The target is a bacterial chromosome partitioning protein.

Target sequence: MSIVLVGGEKGGTGKTTLATNMAALLALEGKDVLLIDTDRQGTASFWAAVREEAEVEPRIASVQKFGKGLAGQVQDLANRYDEVIIDAGGRDSMELRYALGVCDRAYVPVQPFQFDIWTIRQMDELVSMAKGFNPKLQASIVLNRVSTNPVVREDKETREFFAGEGFEHLSIMEPILHERISFRKSARDGLSVTEWKQDKKASAEMNQFFREIYCG

Starting binder: MSEKEQEKVRRLKKQWAFNIKSFAAHMATIANQAEEDGDLEDALELMKEVSEESVEGLISSAEELMEELE

Modelled complex:
Amino acid sequence: MSIVLVGGEKGGTGKTTLATNMAALLALEGKDVLLIDTDRQGTASFWAAVREEAEVEPRIASVQKFGKGLAGQVQDLANRYDEVIIDAGGRDSMELRYALGVCDRAYVPVQPFQFDIWTIRQMDELVSMAKGFNPKLQASIVLNRVSTNPVVREDKETREFFAGEGFEHLSIMEPILHERISFRKSARDGLSVTEWKQDKKASAEMNQFFREIYCG
Amino acid sequence: MSEKEQEKVRRLKKQWAFNIKSFAAHMATIANQAEEDGDLEDALELMKEVSEESVEGLISSAEELMEELE
């Protein structure tokens, strides 16, 4: 059993896409999975509701949780599931801070077209502080919404900017995920991109990210 | 300006230029996928999202850089 956080300080990074796809891939492996939505907009909860209404199998349990009691609620719920995924984040999110206090691993999506060293430094400091309460915490950046246009080598350039800063608590994972319309299309049907089956490249990228997290 | 301040300005210029080039590459990515799929509604919504997210970041980076130069 593990508690995985997907999210970060910056909004619009595709955190919910990663969280929902990981939950679906775990469920497809026969795991009993809980997806915890801590966003008041409820994007992950909406995805789960669409999935349930469409009677997609396997089913994926989801709940919305907010507030100061989040850490204790997550710990209590985690005993009932094989895997827990927390979708948390956004500017000044207290839920992100609470989730960092209890998760085993945190995956922070970063999109190169909005890459900002100051935001990443804020996240590095947040992880540092969280390790004071949660010393087992391991945090990684995943490059998400990467351009498929070869004119700009976004992956390489982002990694070079990151390496130049010498962050202590964050490292960038090898897997990258590109900006693909298929993530929007599959989500509309309550599916992972792997279940949607109409974009082999998107599926391969998501499976590589999944294997890095759950099979490494 | 000190050497530290000069290096900070160079890094900010590099990051700002990278973000502009990345925005342009992203627009091309969306256009190519729309052309392949023929689904303009999803492409339009994605263009709107990327534009809104990027414009604020580009403006903030430029404003920060101008403050360092003054």

All structures and binding effects here are computed rather than measured, so they may be mistaken.

## Round 1

Q: Would mutating the binder's glutamine 15 to proline and leucine 46 to lysine be a gain or a loss for binding?

A: A large predicted loss, with no reliable pose. In the starting design, Gln15 hydrogen-bonds to the target's Ile117 backbone, and Leu46 rests against its Glu179 and Arg184. Proline may disrupt the first helix, while lysine on the second may repel Arg184.

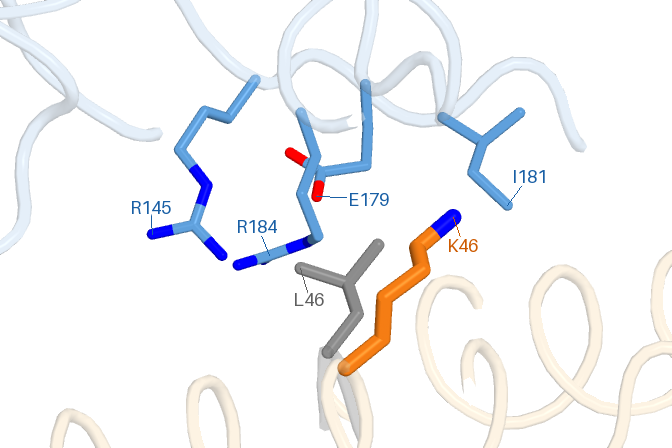
Leucine 46 to lysine near target Glu179 and Arg184, with the old side chain gray, the new one orange and target residues blue. Dashes in these pictures mark polar contacts in a single prediction; the text follows the consensus of the predictions, so the two can differ.

## Round 2

Q: Is alanine 25 to proline with serine 54 to glutamate predicted to bind less well than the parent?

A: Yes, far weaker binding is predicted, and the model cannot place the binder with confidence. Ala25 nestles against the target's Asn149 and Val152, its backbone hydrogen-bonding to Ser147, while Ser54 only grazes the target. A mid-helix proline is the likelier, though unproven, cause.

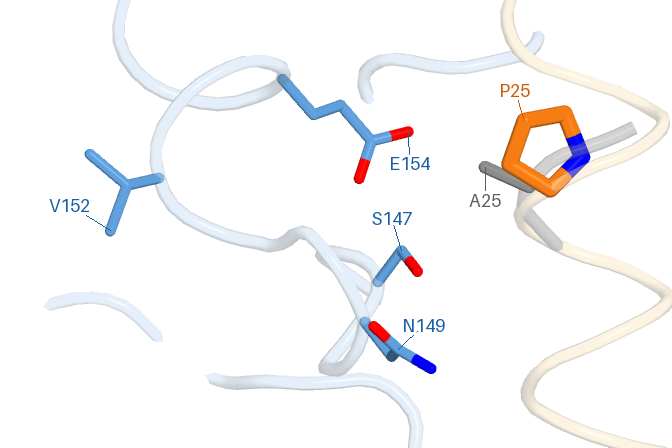
Alanine 25 to proline beside target Ser147, Asn149 and Val152.

## Round 3

Q: Judge lysine 21 to arginine with aspartate 42 to threonine: does binding drop?

A: No, predicted binding climbs, and this becomes the parent. Lys21 only brushed the target's Val152, whereas Arg21 forms a salt bridge with its Glu157. Thr42 trades aspartate's salt bridge to target Arg188 for a hydrogen bond and packs against Ile181 and Arg184. The binder's Glu45 now pairs with Arg188. Either mutation could be responsible.

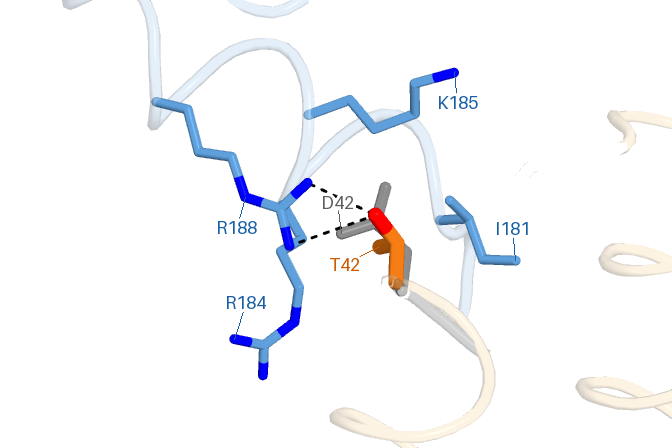
Aspartate 42 to threonine among target Ile181, Arg184, Lys185 and Arg188.

## Round 4

Q: Briefly, what do aspartate 39 to isoleucine and valine 50 to alanine do to binding?

A: They impair it severely in the prediction, leaving no dependable pose. Asp39, in the loop between the helices, forms a salt bridge with the target's Lys185, and Val50 touches its Phe113. The pair removes both a charge and some hydrophobic bulk.

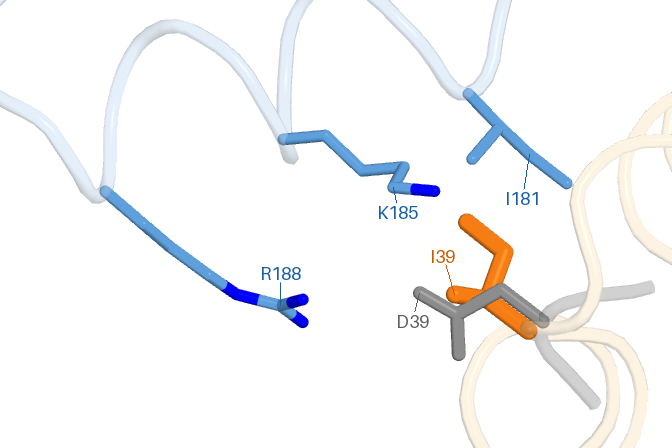
Aspartate 39 to isoleucine, overlaid on the parent's pose near target Lys185 and Arg188.

## Round 5

Q: Could glutamate 53 to methionine cost the binder some grip?

A: No, the modelled grip tightens, and the mutation is carried forward. Glu53's salt bridge to the target's Arg145 goes, but Met53 keeps the backbone hydrogen bond to Gln114 and packs against Gly12, Phe113 and Gln114. A flexible, nonpolar side chain seems to suit this patch.

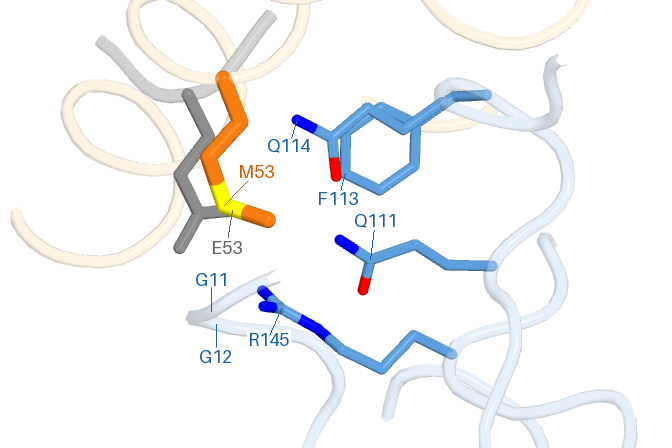
Glutamate 53 to methionine with target Gly12, Phe113, Gln114 and Arg145.

## Round 6

Q: Would alanine 25 to valine with glutamate 45 to arginine be a gain or a loss?

A: A heavy computed loss, with no convincing pose. Branched valine may crowd Ala25's spot against the target's Asn149 and Val152. Arg45 puts a positive charge where glutamate paired with target Arg188.

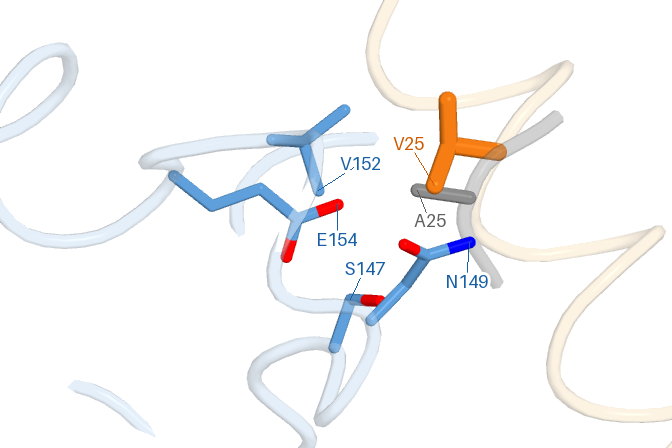
Alanine 25 to valine beside target Ser147, Asn149 and Val152.

## Round 7

Q: Is the asparagine 19 to glutamine variant expected to bind less well than the parent?

A: Yes, weaker binding is predicted. Asn19 hydrogen-bonds to the target backbone at Pro112, Phe113 and Phe115, but Gln19 keeps only the Phe115 bond. The extra methylene probably pushes the amide out of register with this loop.

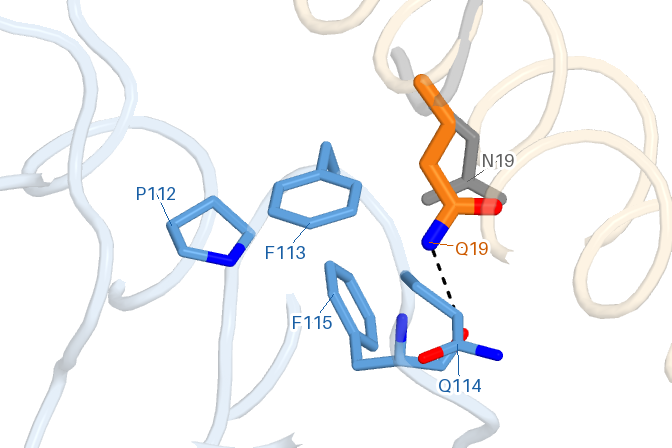
Asparagine 19 to glutamine against target Pro112, Phe113 and Phe115.

## Round 8

Q: Judge glutamate 45 to asparagine: does binding fall?

A: No, it is predicted to hold steady, and the parent stays. Asn45 gives up the salt bridge to the target's Arg188 and makes no lasting contact. That bridge looks dispensable, so its removal alone probably does not explain round 6.

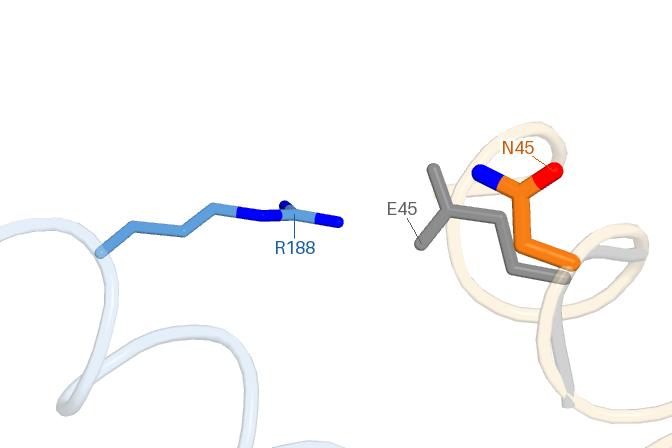
Glutamate 45 to asparagine near target Arg188.

## Round 9

Q: In short, how do histidine 26 to threonine and threonine 42 to aspartate affect binding?

A: They impair predicted binding. Thr26 still touches the target's Phe113 but loses histidine's hydrogen bond to Glu179 and its contact with Arg145. Asp42 restores a salt bridge to target Arg188 but no longer leans on Arg184. This round cannot separate the two effects.

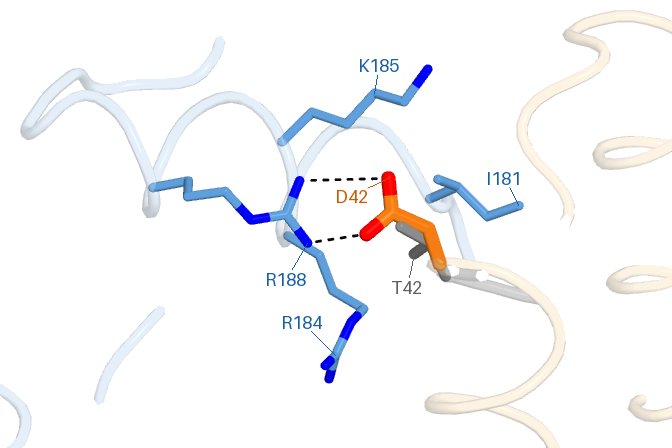
Threonine 42 to aspartate among target Ile181, Arg184, Lys185 and Arg188.

## Round 10

Q: Could histidine 26 to arginine with alanine 34 to methionine loosen the grip?

A: Yes, the computed grip loosens sharply. Arg26 gains salt bridges to the target's Glu154 and Glu179, while Met34 makes no stable contact. However, the binder's Ala25 and Thr29 lose hydrogen bonds to target Ser147 and Thr148. Arginine's bulk may displace that loop.

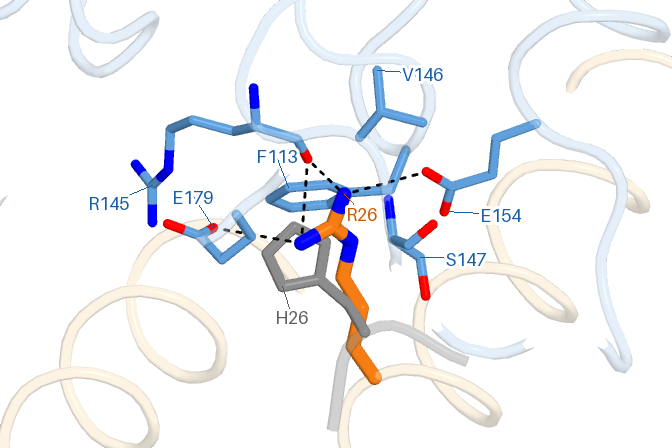
Histidine 26 to arginine with target Phe113, Ser147, Glu154 and Glu179.

## Round 11

Q: Is leucine 46 to glutamine a gain or a loss?

A: A large loss, the model predicts. Leu46 packs against the target's Ile181 and Arg184, while Gln46 keeps only Arg184. Distant contacts with target Trp118 and Asp116 vanish too, suggesting that a nonpolar residue here helps seat the whole binder.

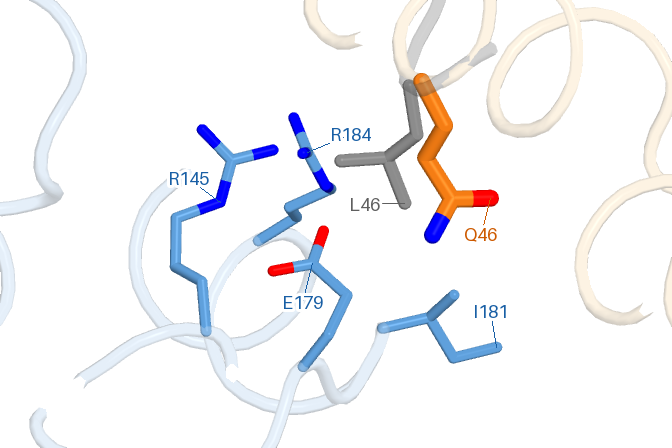
Leucine 46 to glutamine beside target Ile181 and Arg184.

## Round 12

Q: Should phenylalanine 23 to histidine with aspartate 37 to glutamate bind less well than the parent?

A: Yes, much weaker binding is predicted, in a different pose. Phe23 hardly meets the target, whereas His23 hydrogen-bonds to its Glu179. Glu37 preserves the salt bridge to target Lys185. These contacts do not explain the loss, though Phe23 may support the binder's own fold.

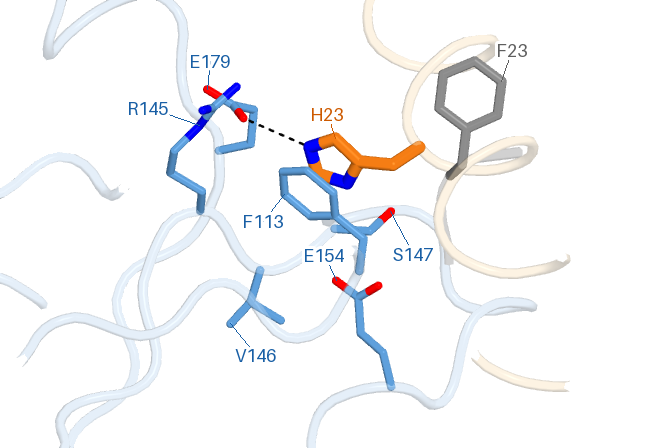
Phenylalanine 23 to histidine near target Phe113, Ser147 and Glu179.

## Round 13

Q: Judge arginine 21 to tryptophan: does binding drop?

A: Yes, predicted binding plunges, and no trustworthy pose emerges. Tryptophan cannot replace Arg21's salt bridge to the target's Glu157. Since the earlier lysine bound in the model without that bridge, the rigid ring or the missing charge may matter too.

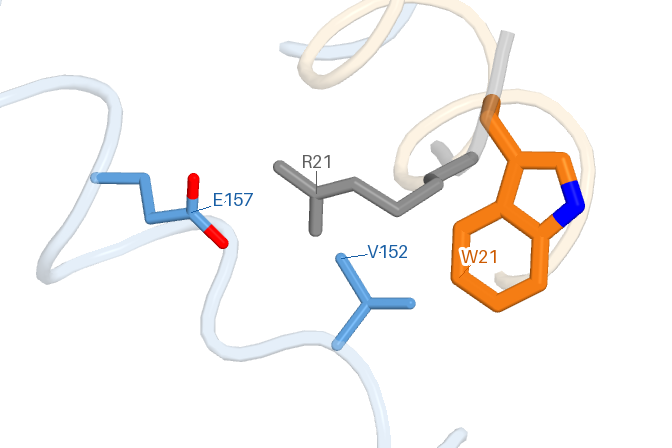
Arginine 21 to tryptophan, overlaid on the parent's pose near target Val152 and Glu157.

## Round 14

Q: Briefly, what do histidine 26 to threonine and serine 54 to threonine do to binding?

A: They improve it in the model, giving a new parent. Thr26 lacks histidine's hydrogen bond but packs against the target's Phe113 and Glu179. Binder Ser22, Thr29 and Ile30 gain packing, though several hydrogen bonds go. Thr54, like serine, only skims target Phe113. Neither mutation is isolated, but Thr26's presence here points to Asp42 as the likelier problem in round 9.

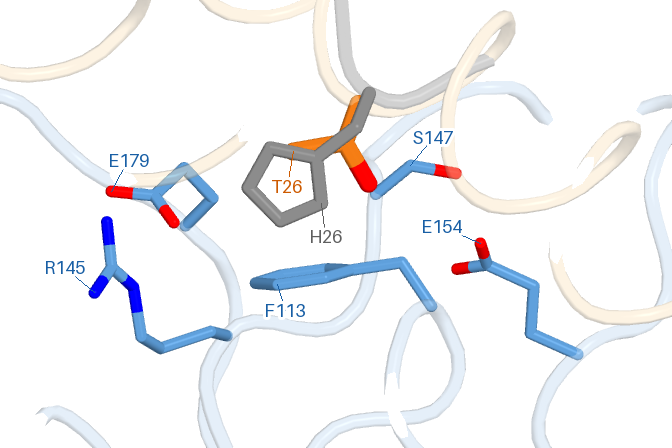
Histidine 26 to threonine with target Phe113, Arg145 and Glu179.

## Round 15

Q: Could asparagine 19 to glutamine with methionine 53 to histidine cost some grip?

A: Yes, the predicted grip loosens greatly. Gln19 again holds only the target's Phe115 backbone. His53 merely brushes target Gln114, abandoning methionine's packing against Gly12, Gln111 and Phe113. This probably compounds the cost seen in round 7.

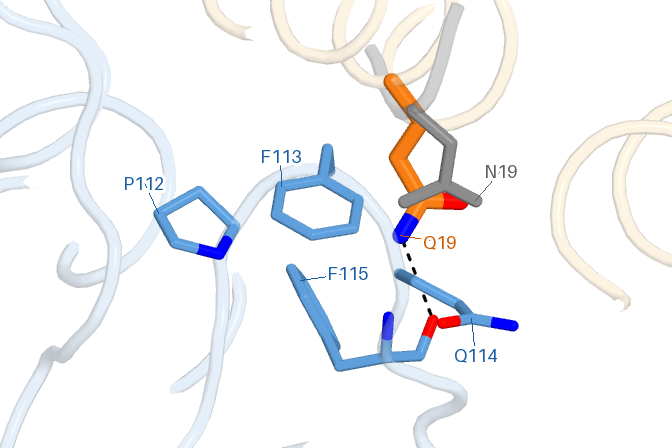
Asparagine 19 to glutamine against target Pro112, Phe113 and Phe115.

## Round 16

Q: Would serine 60 to glycine be a gain or a loss?

A: Neither, by prediction, so the parent stays. Position 60, on the second helix, makes no persistent contact with the target as either residue.

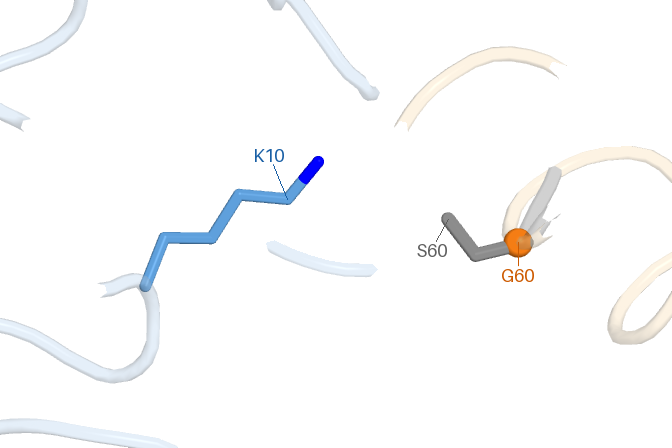
Serine 60 to glycine, shown with target Lys10.

## What this target wants

The best design comes from round 14. It carries Arg21, Thr26, Thr42, Met53 and Thr54, and is predicted to bind far better than the start.

Final binder: MSEKEQEKVRRLKKQWAFNIRSFAATMATIANQAEEDGDLETALELMKEVSEMTVEGLISSAEELMEELE

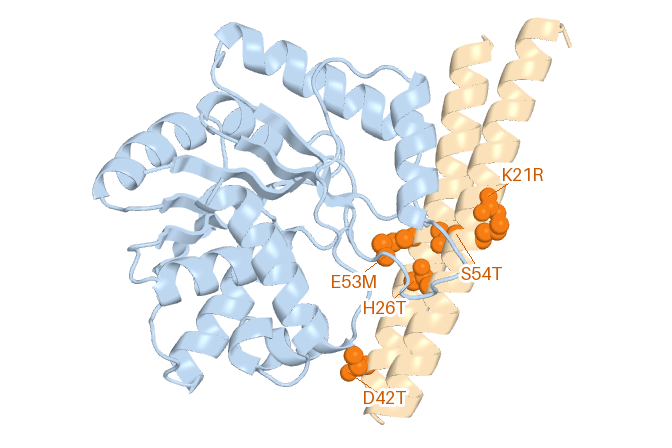
The final complex, with the target pale blue, the binder pale orange and side chains that differ from the start as orange spheres.

On the binder's first helix, the predictions favor a short amide, Asn19, for the target backbone from Pro112 to Phe115, and Arg21 opposite its Glu157. Compact residues seem to suit positions 25 and 26. Binder Phe18, Ser22, Thr29 and Gln33 also carry the interface, though none was varied.

Further along, the predictions favor nonpolar Leu46 against the target's Ile181 and Met53 against its Phe113 and Gln114. Binder Asp37, Asp39 and Glu49 complement the target's basic patch, where neutral Thr42 also fits. Positions 45 and 60 each tolerate the neutral replacement tried alone.

The predictions argue against helix prolines, a longer amide at 19, tryptophan at 21 and polar residues at 46. Extra salt bridges are no guarantee: the arginine 26 variant gains them and fares far worse in the model, while methionine 53 gives one up and improves predicted binding.